The starting design is an 81-residue helical minibinder that lays its third helix against a largely helical face of its target, a bacterial DUF86 domain-containing protein.

Target sequence: MLNKELIKNKLAFIHNDLKMLSLYENCSFQDIVSDFFKHTVVERIIERIINDALDINQHIISEVREEEPPQDYKETFLALAKLEILPKNFSETIAQSVGLRNALVHNYRNLDEKRFYNSIKDCLKDYGKYCELILQYIKKQNGKSYNR

Starting binder sequence: MRKLLYELIEVAKEVQEEGINASEALLKRFAKLISESSKEIGKYSKYSPSNIKALVLLIILDGMDGRDSDDIVDRAMSYIQ

Predicted structure:
């Protein structure tokens, strides 16, 4: 059974984190990479957004398919496409952000600063759309008509 | 300053814990503490307003993620000195 309260709570966290990320949308590359505080806070916001989305993905897969979610986090987005919750092309696009999340979590040694910088606008666009699509999905699960 | 940062962190943790159930009063107190913390840091640092905002956001996010408040405050104070 889907825990809609859990999903809504995580969508609200993503939404608030997207608002915080938008503060940095118009910063230049040099502003971000040369400023320890801005670089660090943007890293943390992006990581939080992606982790919350992965949690939503895993929960939906577990409850809808009644099987363990894929061990590869990218595959959780593709699984939502197979369930027709996300469009296939969008799922393929947004799944690429998992590589960035892995770099942020495990090892900054190989962090591509240009990819990181470009991810600010990409995450704002992609995770904004992700939240809209997930919200539409859970509303559809509530959309029963009785006696009109 | 330390007292104010501890209070900011505690409210950030409470906001995270409450999630969508966070009261309007809690959120107003949060906004006030963010503003007060930013102003207080500005009195003692040469950082730009945008850098101070980023530092305050980092403190908030560390609090929401459940990190130790003493560690958060000590680290923040080390940047301000």
């Amino acid at each position: 059974m889907l825990n809609k309260e859990l999903i809504k709570n995580k969508l609200a966290f993503i939404h608030n984190d997207l608002k915080m990320l938008s503060l940095y949308e118009n910063c230049s590359f040099q502003d971000i990479v040369s400023d320890f505080f801005k670089h660090t806070v943007v890293e943390r916001i992006i990581e939080r957004i992606i982790n919350d989305a992965l949690d939503i993905n895993q929960h939906i897969i577990s409850e809808v398919r009644e099987e363990e979610p894929p061990q590869d986090y990218k595959e959780t987005f593709l699984a939502l496409a197979k369930l027709e919750i996300l469009p296939k092309n969008f799922s393929e696009t947004i799944a690429q952000s998992v590589g960035l999340r892995n770099a942020l979590v495990h090892n900054y040694r190989n962090l591509d600063e240009k990819r990181f910088y470009n991810s600010i606008k990409d995450c704002l666009k992609d995770y904004g759309k992700y939240c809209e699509l997930i919200l539409q999905y859970i509303k559809k699960q509530n959309g029963k008509s009785y006696n009109r | 300053m330390r007292k104010l940062l501890y209070e900011l962190i505690e409210v950030a943790k409470e906001v995270q814990e409450e999630g969508i159930n966070a009261s309007e009063a809690l959120l107003k107190r949060f906004a006030k503490l963010i503003s007060e913390s930013s102003k207080e840091i500005g009195k003692y640092s040469k950082y730009s307003p945008s850098n101070i905002k980023a530092l305050v956001l980092l403190i908030i996010l560390d609090g929401m993620d459940g990190r130790d408040s003493d560690d958060i405050v000590d680290r923040a104070m080390s940047y301000i000195q």

All structures and binding outcomes described here are computed predictions, not measurements.

Along binder helix 3, S50 and N51 hydrogen-bond to target K38 and D35, respectively. Binder K53, A54, L55, L57, L58 and L61 cover a surface that includes target M20, L23, Y24 and F37. Binder D62 forms a salt bridge with target R44, and D65 with R44 and R48, while binder R67 brings a like charge near R44. On one flank, binder Y47 and Y79 lean on target F37. On the other, binder Q16 rests on target F13, and binder I20 meets target N9.

The first candidate, K53Q, is predicted to bind far worse than the start. The helix 3 lysine lies against target L23, whereas the glutamine variant cannot be placed reliably. Lysine's long hydrocarbon stem may matter, but that contact hardly explains so large an effect.

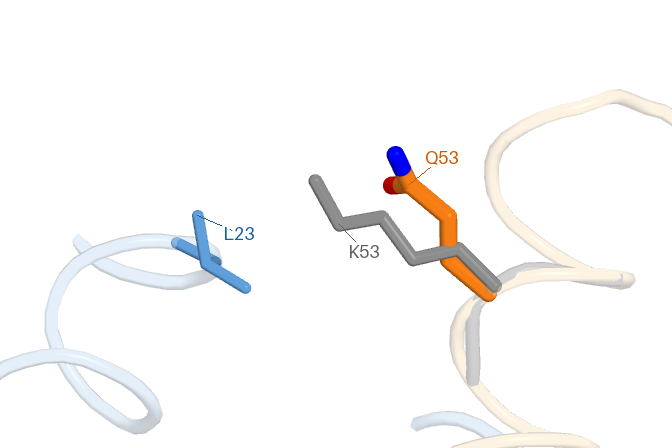
K53Q beside target L23, overlaid on the earlier pose, with the old side chain gray, the new one orange and the target blue. Here and below, any dashes link polar atoms that lie close in one sampled model; the text counts only contacts that most of the models share.

Combining Q16M, L58Y, D65E and R67F gives a large predicted loss. The mutations alter the binder's packing partners for target F13 and T40, along with the charges facing target R44 and R48. No dependable complex emerges, so the cause cannot be assigned.

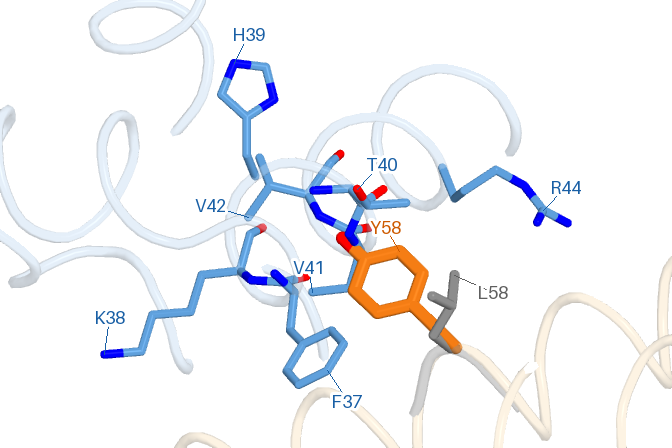
L58Y overlaid on the earlier pose, near target F37, T40, V41 and R44.

N51T, made on the starting design, comes out far behind in the prediction. The asparagine, early in helix 3, hydrogen-bonds to target D35. Threonine can also donate such a bond, but this candidate's placement is uncertain and the loss goes unexplained.

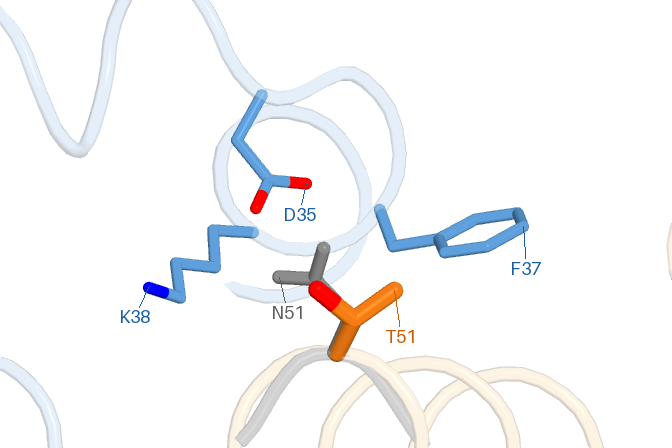
N51T overlaid on the earlier pose, with target D35, F37 and K38.

Q16K is a much poorer predicted binder. It replaces the helix 1 glutamine that rests on target F13, and no trustworthy binding mode remains. Repulsion between the lysine and nearby target R48 is one possible reason.

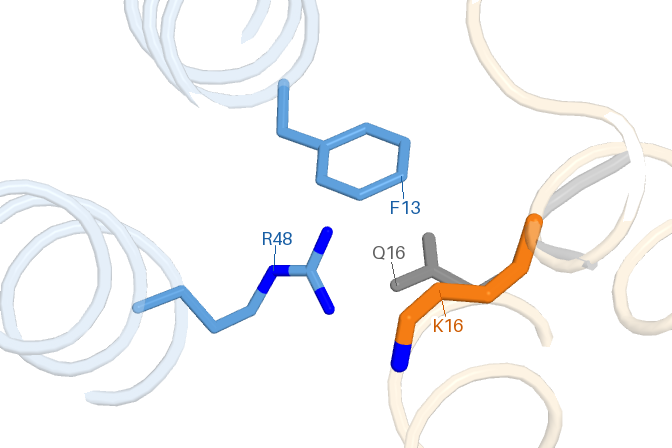
Q16K overlaid on the earlier pose, with target F13 and R48.

G19N, A54D and L61K together are predicted to diminish binding sharply. Binder G19 only grazes the target, but A54 sits against target F37 and K38, and L61 against M20 and R48. Burying new charges there is probably costly, although the candidate yields no reliable structure to confirm it.

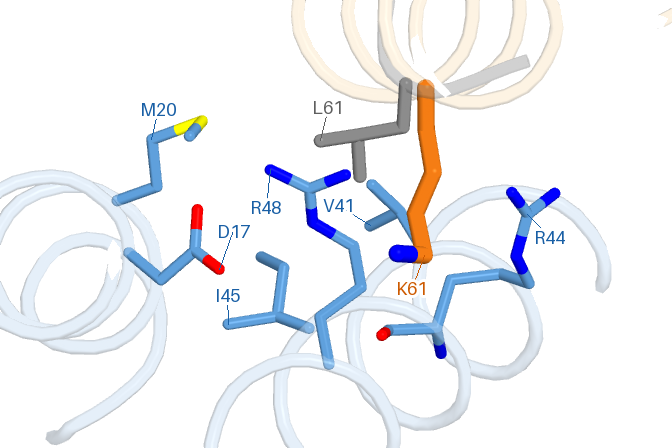
L61K overlaid on the earlier pose, among target M20, V41, R44, I45 and R48.

With Q16D, the design is predicted to bind worse. The shorter aspartate scarcely reaches target F13, on which glutamine rests, suggesting that packing against this ring is useful.

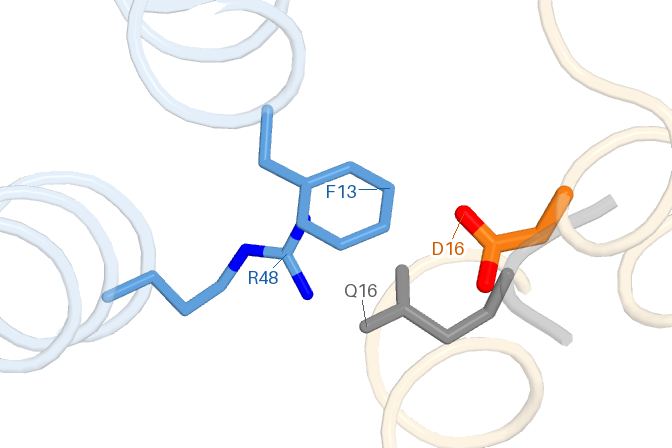
Q16D beside target F13 and R48.

A candidate carrying I20A, Y47Q, L58I and D62E shows a large predicted loss. Binder Q47 still meets target F37, E62 keeps the salt bridge to target R44, and I58 touches target F37, T40 and V41. However, A20 gives up the packing and backbone hydrogen bond to target N9, and binder A54 leaves target K38. These losses may outweigh the contacts gained along helix 3.

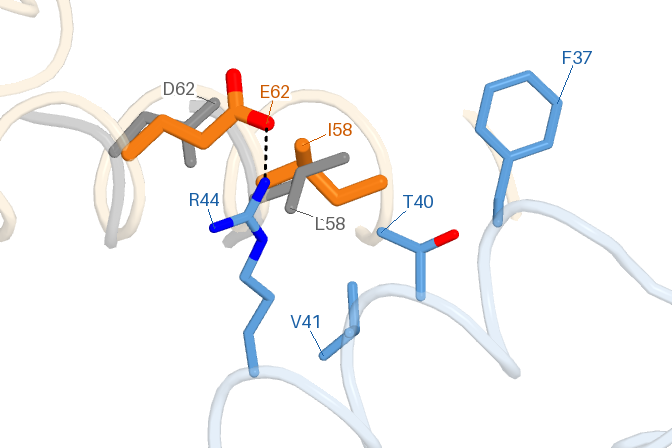
L58I and D62E with target F37, T40, V41 and R44.

The combination of Q16R, G19A, L57D and M64Q is predicted to boost binding and becomes the running best. Binder R16 retains target F13 and forms salt bridges with target D17 and D52, which plausibly offset its closeness to target R48. In the adjoining loop, A19 settles on target N9 and F13, which glycine only brushes.

On helix 3, D57 stays against target M20, meets V41 and turns packing on Y24 into a hydrogen bond. Binder Q64 hydrogen-bonds to target R48, which methionine hardly contacts. Although binder I20 loses its backbone bond to target N9, the gain may reflect better-matched polar partners. No single mutation can take the credit.

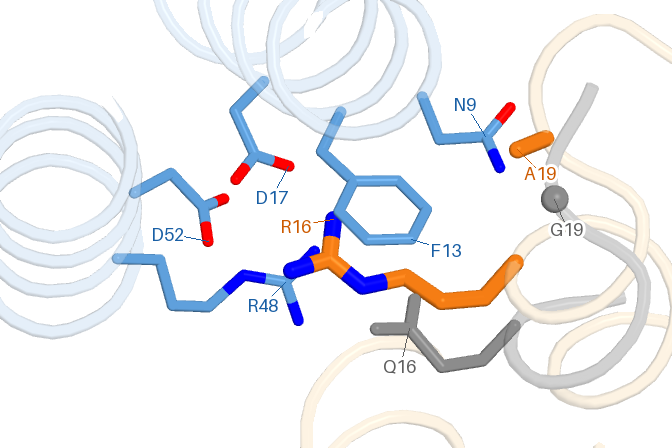
Q16R and G19A with target N9, F13, D17, R48 and D52.

Against this new running best, R16G, A19G and I20V fall far behind in the prediction. G16 forfeits the salt bridges to target D17 and D52, both glycines merely skim target F13, and V20 keeps target N9 but not K8 or A12. The glycines may also loosen helix 1 and its loop.

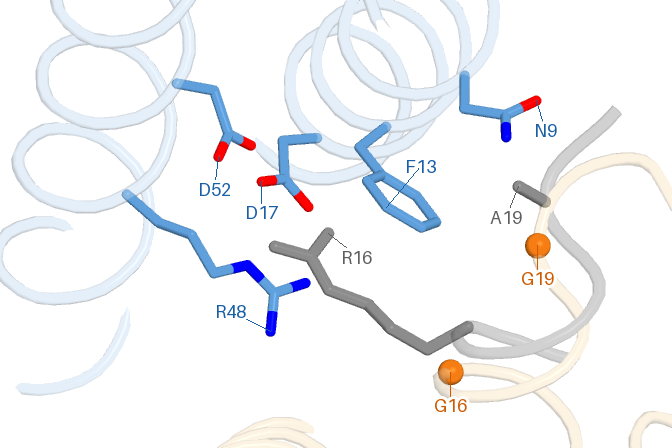
R16G and A19G with target N9, F13, D17, R48 and D52.

R16Q, D57L and D68N make a far poorer predicted binder. The reversions preserve packing on target F13, M20 and V41, but remove the salt bridges to D17 and D52 and the hydrogen bond to Y24. Binder position 68 has no persistent contact in either form, so the lost polar pairings are the likelier cause.

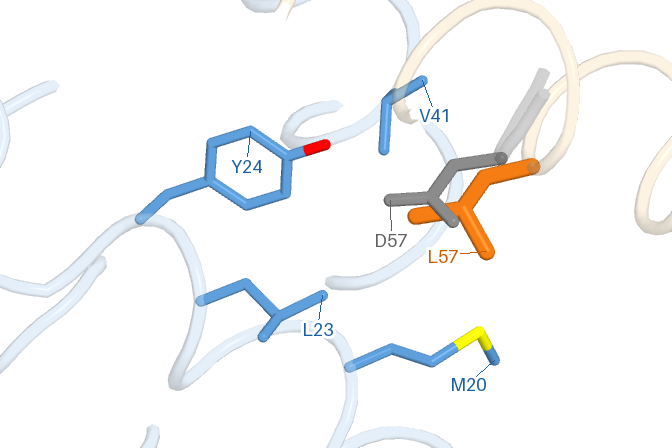
D57L among target M20, L23, Y24 and V41.

N51T, now made on the running best, brings a predicted gain and is carried forward. In this background the asparagine only brushes the target, while threonine hydrogen-bonds to target D35 and rests against F37. Its hydroxyl and methyl groups seem suited to an acid beside an aromatic ring. The same mutation causes a large predicted loss in the starting design, where asparagine already makes the hydrogen bond, so its value depends on the rest of the binder.

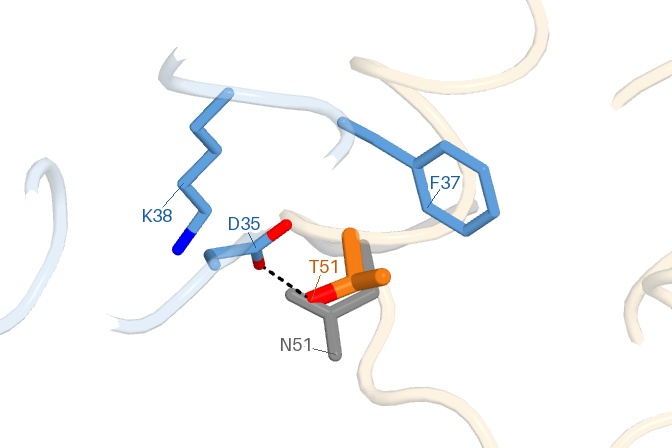
N51T beside target D35, F37 and K38.

The candidate with I20F, I52A and D62Q is predicted to bind better, and all three mutations are kept. In the binder loop, F20 lies on target K8 and A12, which isoleucine by now touches only lightly. Position 52 has no lasting target contact before or after, and Q62 gives up the salt bridge to target R44. The larger ring may supply the gain, though it is not tested alone, and that salt bridge appears dispensable here.

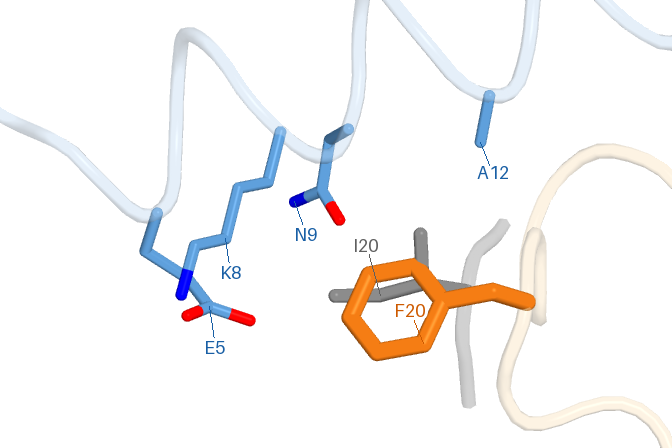
I20F with target E5, K8, N9 and A12.

A large predicted loss follows from R16S, T51N and Y79F. Serine is too short to pair with target D17 and D52 and hardly reaches F13. Binder N51 keeps the hydrogen bond to target D35 without threonine's packing, while F79, on helix 4, still meets target F37. The contacts therefore point toward positions 16 and 51.

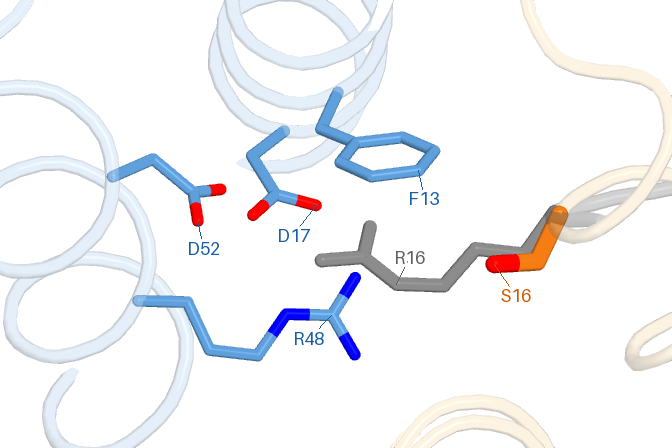
R16S with target F13, D17, R48 and D52.

D57G, I60S and Q64F are predicted to weaken binding greatly. G57 loses the hydrogen bond to target Y24 and most contact with M20 and V41, S60 loses a faint touch on target M20, and F64 trades the hydrogen bond to target R48 for packing. Binder R16 also loses its salt bridges, suggesting that changes on helix 3 can disturb how helix 1 sits.

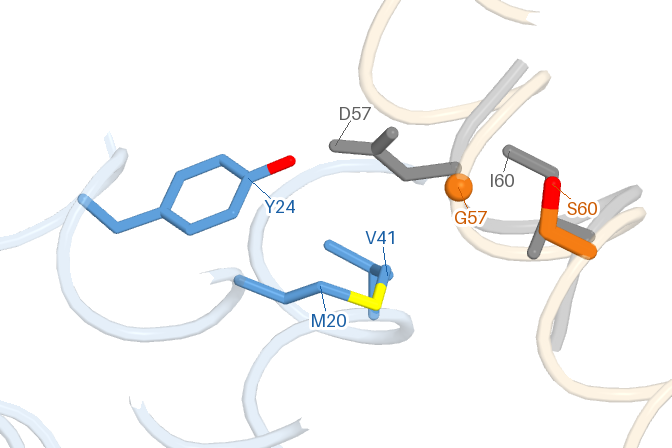
D57G and I60S with target M20, Y24 and V41.

Introducing R16M, T51E and D57V leaves the design far behind in the prediction. M16 covers target F13 but cannot form salt bridges, and V57 retains only target V41. E51 places a negative charge beside target D35, where threonine offers a hydrogen bond. Each mutation removes a polar pairing, and any could contribute.

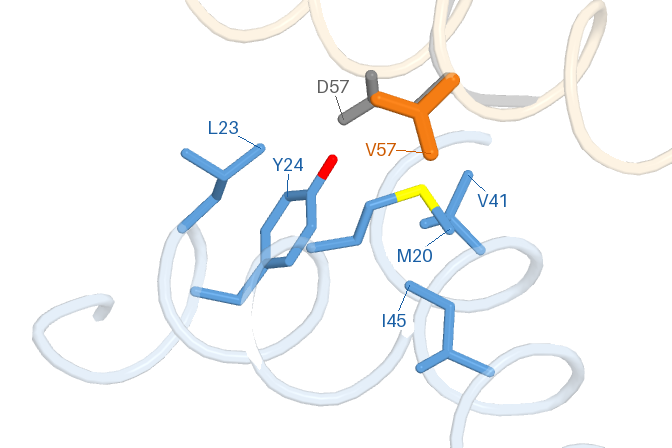
D57V among target M20, L23, Y24, V41 and I45.

T51W alone is predicted to bind much worse. Tryptophan still touches target F37 but drops the hydrogen bond to D35, while binder Y47 loses target F37 and binder F20 shifts from target A12 toward N9. The bulky ring probably fits poorly in a site that accommodates a small donor.

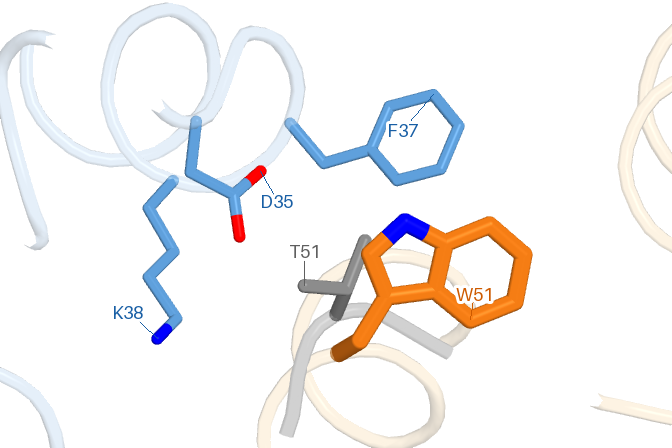
T51W beside target D35, F37 and K38.

R16K, Q64K and R75Q produce a large predicted loss. K16 keeps target F13 but, despite its charge, bridges to neither D17 nor D52, perhaps because it lacks arginine's reach and broad hydrogen-bonding group. K64 cannot accept a hydrogen bond from target R48 and barely meets it. Binder position 75 has no regular target contact either way.

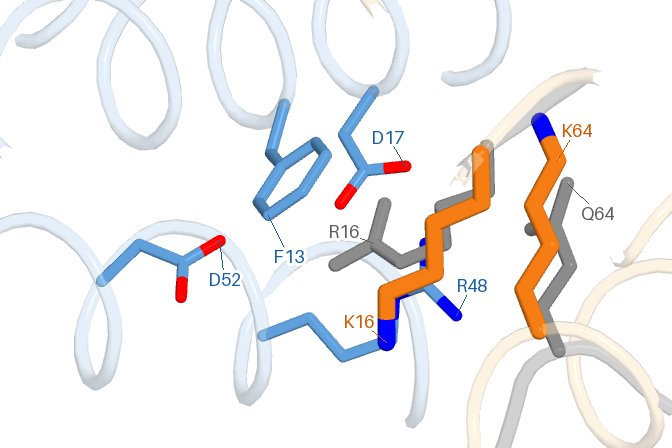
R16K and Q64K with target F13, D17, R48 and D52.

The candidate bearing R16W, Y47E, A54L and L58S is a much poorer predicted binder. It removes the arginine that pairs with target D17 and D52 and alters the side chains covering target F37, K38 and V41. Crowding at position 54 and lost hydrophobic contact are plausible causes, but the complex is too uncertain to tell.

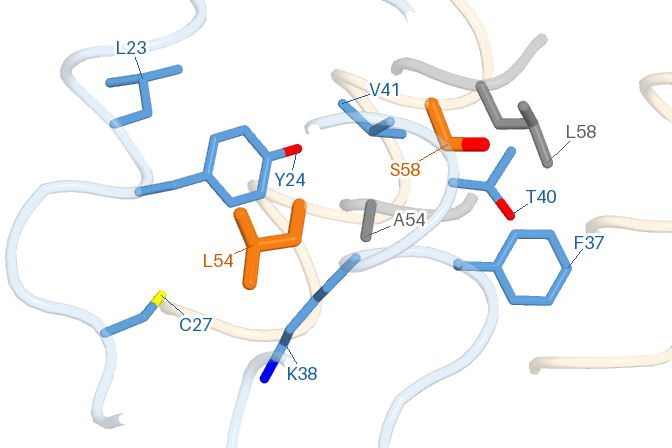
A54L and L58S overlaid on the earlier pose, near target Y24, F37, K38 and V41.

The best design overall carries Q16R, G19A, I20F, N51T, I52A, L57D, D62Q and M64Q. It is predicted to bind far better than the start, and its interface is modelled with confidence.

Final binder sequence: MRKLLYELIEVAKEVREEAFNASEALLKRFAKLISESSKEIGKYSKYSPSTAKALVDLIILQGQDGRDSDDIVDRAMSYIQ

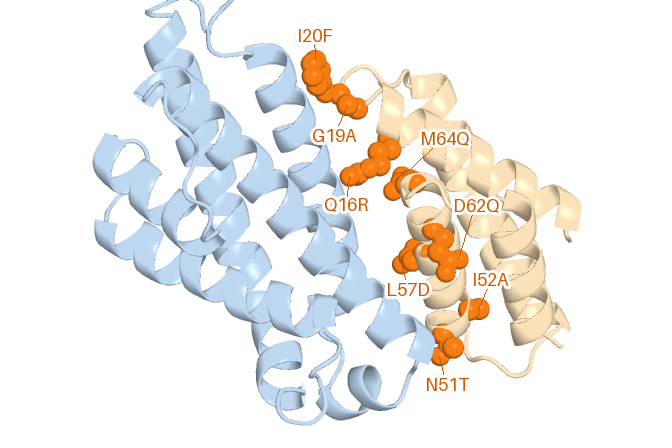
The whole final complex, with the target pale blue, the binder pale orange and side chains that differ from the start as orange spheres.

Against this target, the predictions favor a hydrophobic helix face with specific polar partners around it. Binder A54 and L55, supported by Y47 and Y79, cover target F37, while L58 and L61 cover target V41, with L61 extending to M20, R44, I45 and R48. The favored polar groups are a serine at 50 for target K38, a small donor at 51 for target D35, an aspartate at 57 for target Y24, a neutral acceptor at 64 for target R48, and an acid at 65 for target R44 and R48. On the flank, the predictions favor arginine at 16, lying on target F13 and reaching D17 and D52, and an aromatic ring at 20 against target K8 and A12.

They disfavor short side chains or lysine at 16, bulk or negative charge at 51 and, in the starting design, glutamine at 53. Candidates that put charges at 54 and 61 or remove the hydrogen bond from 57 also fare badly. Most of these preferences come from grouped mutations or retained contacts, and even threonine at 51 is favored only once the surrounding interface has changed.